A site built from loops, short stretches of strand and helix poses a mixed chemical problem: its acidic side chains and exposed backbone groups need polar partners, while the leucines and aromatic rings among them need cover from water. The site here belonged to a TerB family tellurite resistance protein from Pedobacter, possibly a single domain of it, and the binder was an antibody Fv. Every structure was computed, and every statement about binding was inferred from those models, with nothing measured.

Target sequence: MKLSQLKSFLEQKLELENFRKNIDKEVADYKKQLPKKGASSEVFLEADTDLYLTKPHLSELCNHYLNNGLSADELYYIVDALLLSENVAFENEKLLELTETMTDPYVNGPVTKLVVRKVLDYCLS

Starting Fv: VH: QVQLQQSGAELVRPGTSVKISCKASGYNLSFLPFGWVKQRPGHGLEWIGDIILSSGKTNYNEKFKGKATLTADTSSSTAYMQLSSLTSEDSAVYFCATKRKALRYWGQGTTLTVSS VL: DIQMTQSSSSFSVSLGDRTTITCKASEDIEKEVAWFQQKPGNAPRLLISGRINGQTGVPSRFSGSGSGKDYTLSITSLQTEDVATYYCQQYYSSPTTFGGGTKLEIK

Folding the sequences together gives this model.
């Protein structure tokens, strides 16, 4: 996955199904490695740009999950890419903290629509 | 784009103190650590410590406790490092850098020369 | 503290060749490693961090790999602009620490 593709998706410049096709193999491999304690999950992200993540970006991601456009595993992969990349800066600390609640199901438990709704509600406030 | 602008080179006498500044511009990074790194000629990089601009919370490398004092001015988005009781061992280039985990955005460096 | 050891202080390499720079941690750092390039008179530049390859403006010929204690930076098809000193950084535990650096030179 290229960071420029993820940025375009979050900015509504790349449609959901085209973005999903770009990452489908990577997500499939990620699922096989998806968190065993002591195992490292790999995210294949080419940092070809910078992304300043704002409430609108995160709300776009939340809406796609809540509308059943993204699977939980796709959400985990995308959120891990945002959190692991040094090219992603977050608007504020609260946005970063809420983003962290939408991945790492070994630590947080499986993501639920209630958790994602809470994040969306913050982004819309 | 994030930019870190450091204060200019310093030539000082042994036994004095110096204060180096690092001003951030661009994205809001006030909740992330601003780290300080020492590089002596022909030596590697040493992490001194970091400070979160918004809270003033500091974390020091034990090696630099008592040598370095980190402060911040949130309103100007500026981090400061004071080095005390200067000796020739303190002659180095000092960098500030933002740290989420790795040191991502770096200042241009400030050369400190401690000479009698 | 976690010690980061770069066993080679310098390499001489031909243009267009592949080279690797190694870094050994004193304990398992779970891929929490970064690689930096520094040219004389400049600040270090982040090349690679953790499980993510590349940064804005970083050529694809740079890649990071490794696990446990043993990590490598690979440079394929070496160019003249790749002449620099390379450092690793562990960010697994505080204090964050750096390798001693590896200077890359052209034959």
């Amino acid at each position: 996955m290229k960071l420029s593709q993820l940025k375009s998706f979050l900015e509504q410049k790349l449609e959901l199904e085209n973005f999903r096709k770009n990452i489908d193999k990577e997500v499939a491999d990620y699922k096989k490695q998806l968190p065993k304690k002591g195992a490292s999950s790999e995210v294949f992200l080419e940092a070809d740009t910078d992304l300043y993540l704002t409430k609108p970006h995160l709300s776009e991601l939340c809406n796609h999950y809540l509308n059943n456009g993204l699977s939980a595993d796709e959400l985990y992969y995308i959120v891990d890419a945002l959190l692991l990349s040094e090219n992603v800066a977050f608007e504020n600390e609260k946005l970063l903290e809420l983003t962290e609640t939408m991945t790492d199901p070994y630590v947080n438990g499986p993501v639920t629509k209630l958790v994602v709704r809470k994040v969306l509600d913050y982004c819309l406030s | 784009q994030v930019q870190l602008q450091q204060s200019g080179a310093e030539l000082v006498r042994p036994g004095t103190s110096v204060k180096i500044s690092c001003k951030a511009s661009g994205y809001n990074l006030s909740f992330l650590p601003f780290g300080w790194v020492k590089q002596r000629p022909g030596h590697g990089l040493e992490w001194i410590g970091d400070i979160i601009l918004s809270s003033g919370k500091t974390n020091y490398n034990e090696k630099f406790k008592g040598k370095a004092t980190l402060t911040a001015d949130t309103s100007s988005s500026t981090a400061y490092m004071q080095l005390s009781s200067l000796t020739s061992e303190d002659s180095a280039v000092y960098f500030c850098a933002t740290k989420r985990k790795a040191l991502r955005y770096w200042g241009q460096g400030t050369t400190l020369t401690v000479s009698s | 503290d976690i010690q980061m050891t770069q066993s080679s202080s310098s390499f001489s390499v031909s243009l267009g060749d592949r080279t690797t720079i190694t870094c050994k941690a004193s304990e398992d750092i779970e891929k929490e490693v970064a690689w930096f390039q520094q040219k004389p008179g400049n600040a270090p530049r982040l090349l690679i961090s953790g499980r993510i390859n590349g940064q804005t403006g970083v050529p694809s010929r740079f890649s990071g790999s490794g696990s446990g204690k043993d990590y490598t930076l690979s440079i394929t098809s070496l160019q003249t602009e790749d002449v620099a000193t390379y450092y690793c950084q562990q960010y697994y535990s505080s204090p964050t620490t750096f390798g001693g650096g590896t200077k890359l030179e052209i034959k």

The prefixes H: and L: mark the binder's heavy and light chains, and unprefixed residues belong to the target. Numbering is sequential along each chain, not by an antibody scheme. Each candidate was made from, and compared with, the best design so far, the incumbent.

At the start, CDR-H1 lay against Tyr52 and the stretch from Ala89 to Glu93. CDR-H3 addressed Leu83, Ser85, Glu86, Phe90 and Asp50, while CDR-L2 ran along the segment from Ser41 to Thr49.

The first candidate combined H:F31H, L:R51Y and L:I52P, and predicted affinity was far lower. H:Phe31 had packed against Phe90, Asn92 and Glu93, L:Arg51 had hydrogen-bonded to the Ser41 backbone, and L:Ile52 had covered Val43, Leu45 and Leu84. No reliable complex emerged, so the new contacts were unknown. A more polar ring and a backbone-constraining proline may both have disturbed hydrophobic packing.

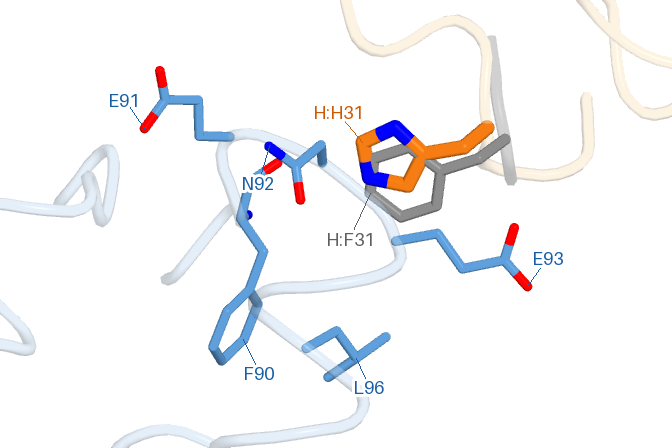
H:F31H, overlaid on the incumbent's pose near Phe90, Asn92 and Glu93, with the old side chain gray, the new one orange and target residues blue. These views use one predicted model apiece and draw its polar contacts as dashes; some don't hold up in repeat predictions, and the text doesn't count them.

H:K99G, H:A102S and L:R51H together gave a predicted gain. In CDR-H3, H:Lys99 had made no lasting contact, and glycine only brushed Glu86. H:Ala102 had packed on Glu86, whereas H:Ser102 hydrogen-bonded to it through its backbone, as H:Lys101 now did too. L:His51 gave up the arginine's contacts with Ser41 and Leu84. Glycine may have let the loop settle around the carboxylate, though no substitution was isolated. All three were carried forward.

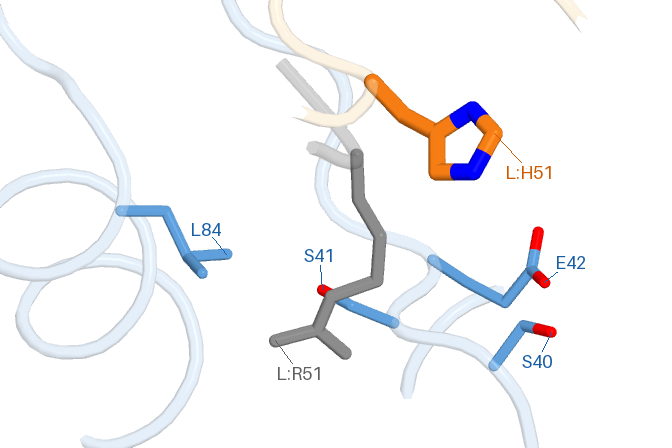
L:R51H beside Ser40, Ser41, Glu42 and Leu84.

With H:Y27V, H:K101Y and L:S49G, predicted binding was greatly reduced, and no dependable pose was found. H:Tyr27 had rested on Tyr52 and Ala89, a span that valine would struggle to cover. H:Lys101 had packed on Leu84 while its backbone bound Glu86, and framework L:Ser49 had only grazed Glu86.

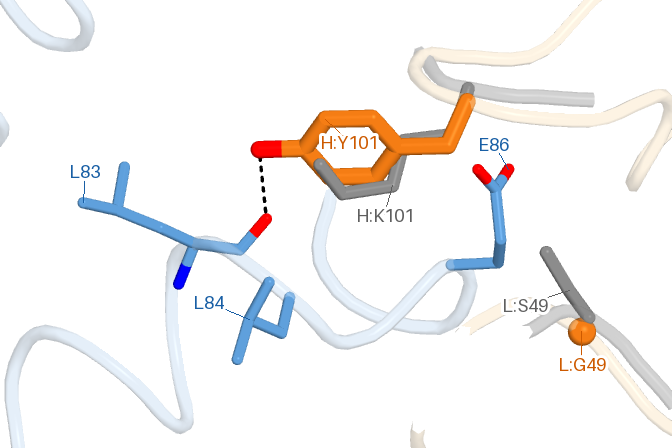
H:K101Y and L:S49G near Leu83, Leu84 and Glu86.

The set H:R100L, H:Y105D and L:G54F was predicted to be severely damaging, leaving no credible complex. H:Arg100 had hydrogen-bonded to the backbones of Leu82, Leu83, Ser85 and Val88, which a leucine side chain cannot do. Aspartate also put negative charge where H:Tyr105 had skirted Asp50 and Glu86, and phenylalanine added bulk where L:Gly54 had bonded to the Ala47 backbone.

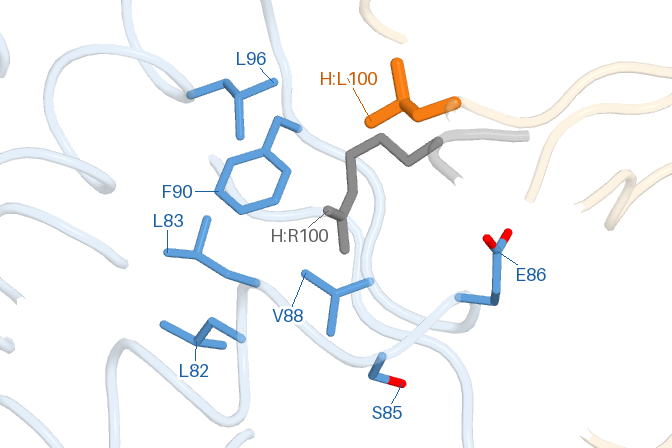
H:R100L, overlaid on the incumbent's pose among Leu82, Leu83, Ser85, Val88 and Phe90.

H:K101R, H:R104G and L:Q55R brought a predicted loss. H:Arg101 kept the lysine's contacts, and L:Arg55 turned a glancing contact with Asn87 into a hydrogen bond. H:Gly104, however, surrendered a salt bridge to Asp50, packing on Glu86 and a hydrogen bond to Asn87, probably the larger change.

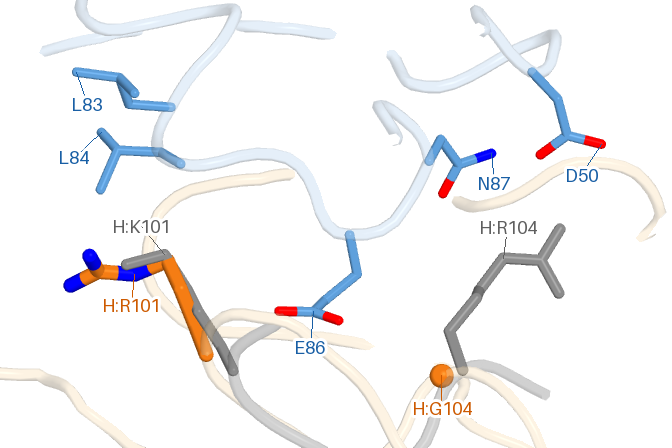
H:K101R and H:R104G with Asp50, Leu84, Glu86 and Asn87.

For H:R100K with L:Q55S, predicted affinity was higher. H:Lys100 kept the arginine's hydrogen bonds to the target backbone and its packing on Phe90, lost packing on Leu83 and Leu96, and bonded to Glu86 through its own backbone. A compact ammonium group may have fitted this cluster of carbonyls better than a broad, flat guanidinium. L:Ser55 withdrew from marginal contacts with Glu86 and Asn87, and could also have contributed. The pair became part of the incumbent.

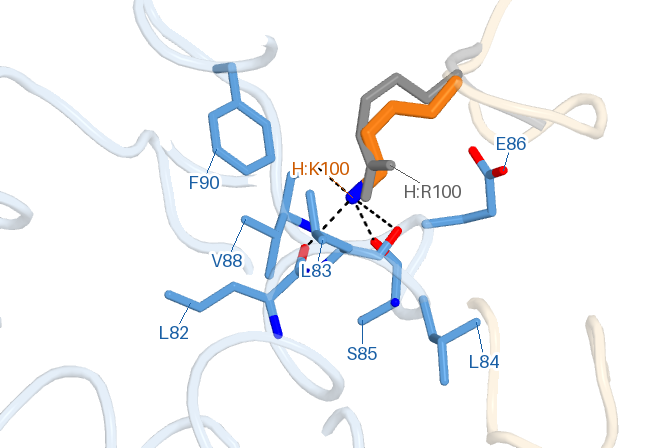
H:R100K among Leu82, Leu83, Ser85, Glu86, Val88 and Phe90.

A large predicted loss followed H:Y27F, H:L29G and H:K100T, and the binder could not be placed reliably. Threonine lacked the reach and charge that lysine had offered the carbonyls. In CDR-H1, the ring that had lain on Tyr52 lost its hydroxyl, and H:Leu29, despite having no stable target contact, may have supported the loop.

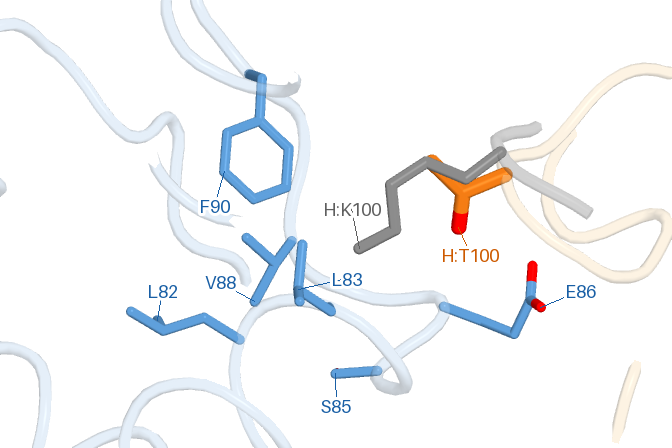
H:K100T near Leu82, Leu83, Ser85 and Val88.

L:K31W, L:N53T and L:T56M were predicted to be beneficial. In CDR-L1, L:Lys31 had packed on Ser40, and tryptophan lay on Ser41 instead. L:Asn53 had scarcely reached Leu45, but L:Thr53 paired with it backbone to backbone and also bonded to the Ala47 backbone. L:Met56 packed on Thr49, where threonine had by then only skimmed Ala47 and Asp48.

Nearby, L:Glu30 gained a salt bridge to Lys37, L:His51 packed on Phe44, and the L:Gly54 backbone bonded to Asn87. This broader light-chain grip apparently outweighed the loss of the H:Arg104 salt bridge to Asp50 and the H:Asn28 bond to the Glu91 backbone. The candidate became the incumbent.

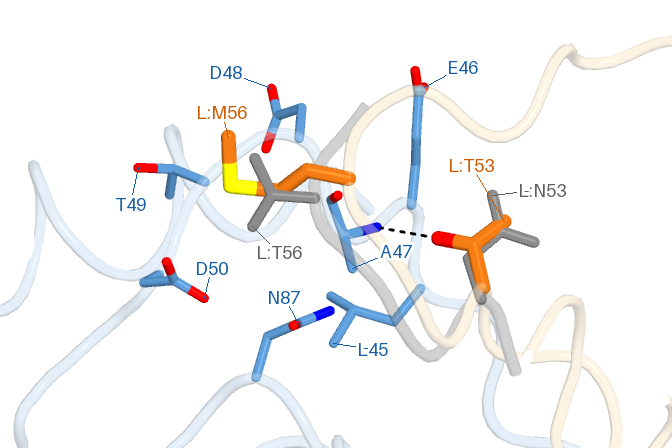
L:N53T and L:T56M along Leu45, Ala47, Asp48 and Thr49.

H:K100R, H:S102N and L:M56E sharply reduced predicted binding. Arginine kept the lysine's bonds and added packing on Leu96, while H:Asn102 preserved the backbone bond to Glu86. L:Glu56 lost hold of Thr49, perhaps repelled by Asp48 and Asp50. CDR-L2 gained backbone pairing, but CDR-L1 lost its contacts with Lys37 and Ser41.

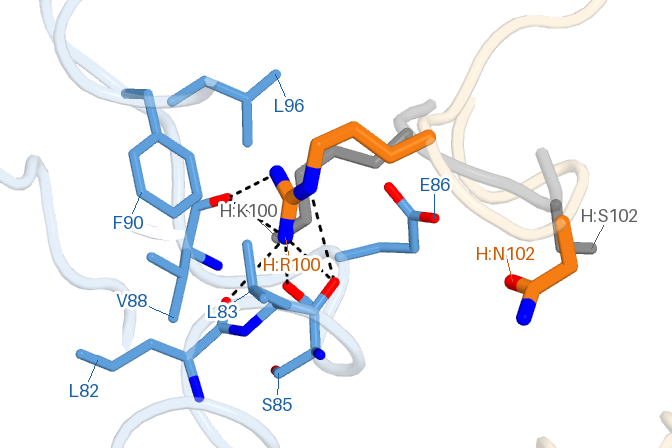
H:K100R and H:S102N with Leu83, Glu86, Phe90 and Leu96.

The combination L:H51V, L:I52V and L:M56T was predicted to be strongly deleterious. L:Val51 lost the histidine's packing on Phe44, and the shorter L:Val52 no longer reached Val43. L:Thr56 still packed on Thr49 and added hydrogen bonds to Thr49, Asp50 and Asn87, and the H:Arg104 salt bridge returned, but CDR-L1 again released Lys37 and Ser41. Exposed polar contacts compete with water, and may not have repaid the lost packing.

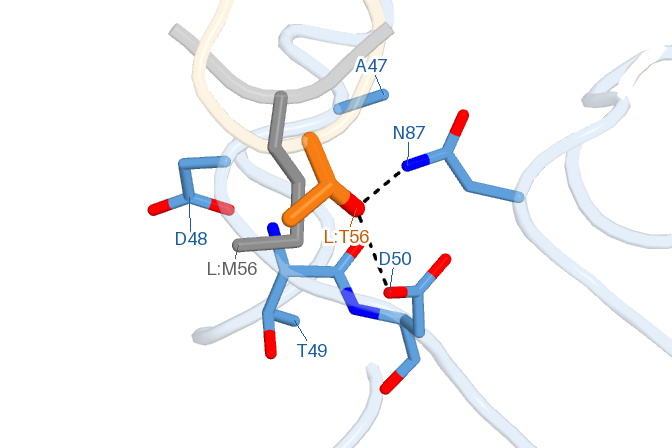
L:M56T beside Thr49, Asp50 and Asn87.

Predicted affinity was much lower for H:F31L, H:G99D and H:S102R, which yielded no trustworthy pose. Leucine removed the ring that had covered Phe90, Asn92, Glu93 and Leu96. Aspartate introduced a like charge where H:Gly99 had brushed Glu86, and arginine may have crowded the backbone bond that H:Ser102 had made to it.

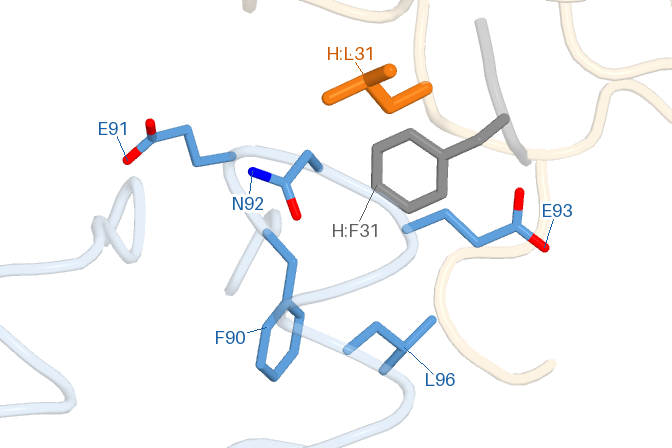
H:F31L near Phe90, Asn92, Glu93 and Leu96.

H:Y27F, H:R104E and L:G54Y produced a steep predicted loss, without a convincing complex. Besides the hydroxyl removed near Tyr52, glutamate reversed the charge that had lain against Glu86 and Asn87. Tyrosine may have left L:Gly54's backbone bond to Asn87 no room to form.

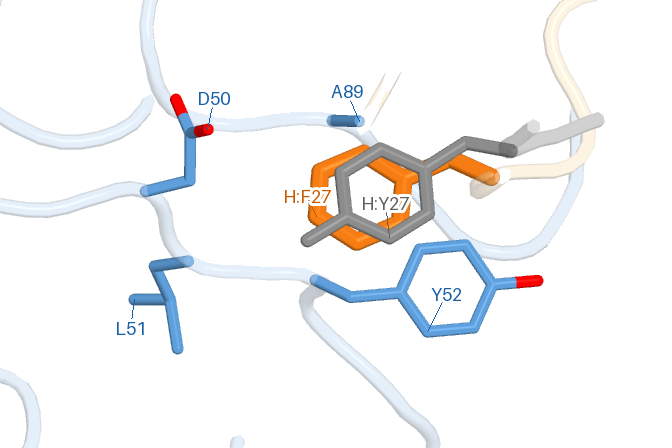
H:Y27F beside Asp50, Tyr52 and Ala89.

Together, H:F31I, L:W31N and L:Y92L were predicted to be highly damaging. H:Ile31 retained Asn92 and Glu93 but lost Phe90 and Leu96, the hydrophobic part of its site. L:Asn31 let go of Ser41, and in CDR-L3 leucine lost the tyrosine's faint contact with Lys37. The L:Glu30 salt bridge also disappeared. Removing these rings seemed to loosen both flanks of the interface.

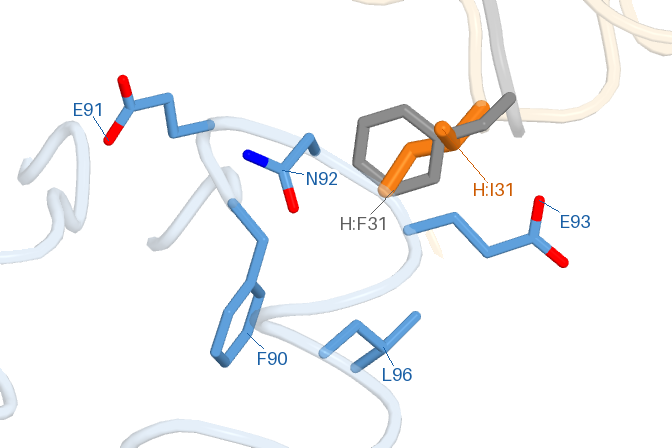
H:F31I with Phe90, Asn92, Glu93 and Leu96.

Predicted binding was reduced by H:N28D and H:R104G. H:Asn28 had been only marginally engaged, as was the aspartate. Glycine again gave up the arginine's hold on Glu86 and Asn87, and H:Lys100 lost its bonds to Leu82 and Leu83, although H:Tyr105 gained one to the Glu86 backbone. The arginine may therefore have helped to position the whole loop.

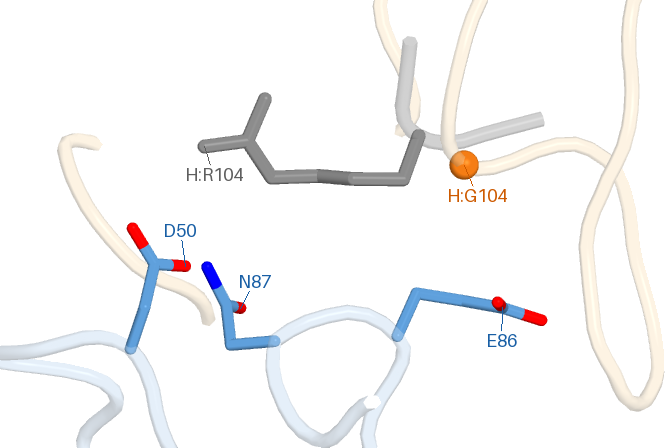
H:R104G near Asp50, Glu86 and Asn87.

H:R104G with L:G54R and L:M56D gave far lower predicted affinity and no reliable pose. Here the removal of H:Arg104 coincided with bulk in place of L:Gly54, Asn87's other partner. Aspartate also replaced the methionine's packing on Thr49 with a negative charge beside an acidic loop.

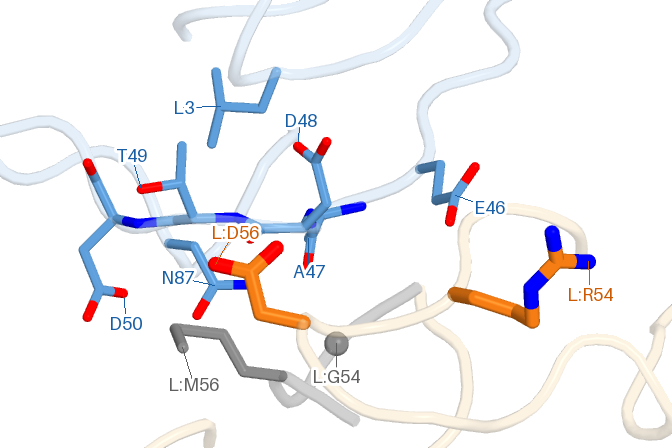
L:M56D and L:G54R, overlaid on the incumbent's pose near Asp48, Thr49, Asp50 and Asn87.

The substitutions H:Y27S, H:S102R and H:Y105L were predicted to be very deleterious, and the binder's placement was uncertain. Serine could hardly reproduce the ring's packing on Tyr52 and Ala89, and leucine replaced a tyrosine at the fringe of Asp50, Glu86 and Asn87. Arginine might have seemed a natural partner for Glu86, but H:Ser102 had bound it through the backbone, so fit may have mattered more than charge.

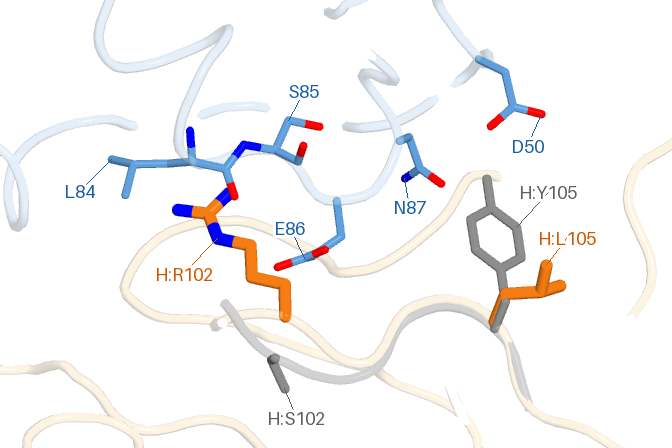
H:S102R and H:Y105L, overlaid on the incumbent's pose around Asp50, Glu86 and Asn87.

Pairing H:Y27F with L:T53L led to a large predicted loss. Phenylalanine kept the packing on Tyr52 and Ala89, so the contacts revealed no cost there. L:Leu53 packed on Phe44 but lost the threonine's bonds to the Leu45 and Ala47 backbones, while L:His51 left Phe44 and CDR-L1 left Lys37 and Ser41. Leucine may have displaced the histidine and shifted the light chain.

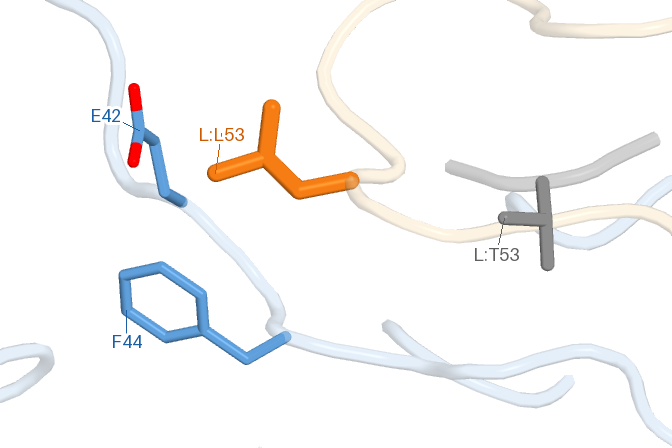
L:T53L beside Glu42 and Phe44, with the earlier binder overlaid on the new pose.

The best design overall carried H:K99G, H:R100K, H:A102S, L:K31W, L:R51H, L:N53T, L:Q55S and L:T56M. Its predicted binding was greatly improved over the start, although the modelled interface was only moderately certain.

Final Fv: VH: QVQLQQSGAELVRPGTSVKISCKASGYNLSFLPFGWVKQRPGHGLEWIGDIILSSGKTNYNEKFKGKATLTADTSSSTAYMQLSSLTSEDSAVYFCATGKKSLRYWGQGTTLTVSS VL: DIQMTQSSSSFSVSLGDRTTITCKASEDIEWEVAWFQQKPGNAPRLLISGHITGSMGVPSRFSGSGSGKDYTLSITSLQTEDVATYYCQQYYSSPTTFGGGTKLEIK

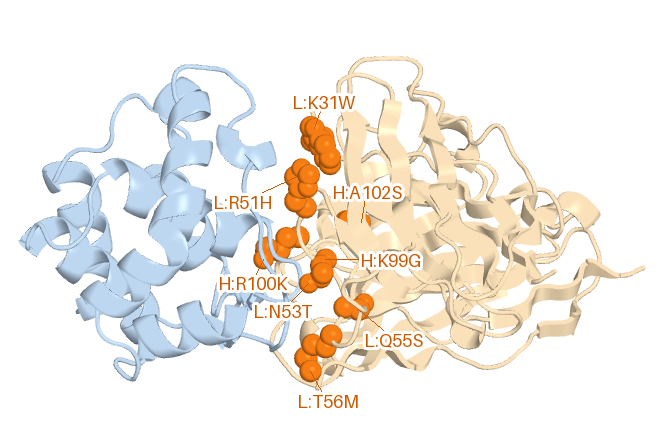
The whole final complex, with the target pale blue, the binder pale orange and side chains that differ from the start as orange spheres.

Since substitutions always came in groups, the preferences at individual positions remained inferences. At the centre, the predictions favored a long cation, preferably H:Lys100, for the carbonyls of Leu82, Leu83, Ser85 and Val88. Small H:Gly99 and H:Ser102 suited a loop binding Glu86 through its backbone, with H:Arg104 against Glu86 and Asn87. On one flank they favored aromatic rings: H:Tyr27 on Tyr52 and Ala89, and H:Phe31 on Phe90 and Leu96.

On the other flank, they favored hydrophobic L:Ile52 over Val43, Leu45 and Leu84, L:His51 on Phe44, and L:Thr53 and L:Gly54 for backbone hydrogen bonds. L:Met56 on Thr49, L:Trp31 on Ser41 and acidic L:Glu30 opposite Lys37 completed that side. The predictions disfavored new acids near Asp48, Asp50 and Glu86, bulk in place of H:Ser102 or L:Gly54, removal of either CDR-H3 cation at H:Lys100 or H:Arg104, and trading away ring packing for exposed polar contacts.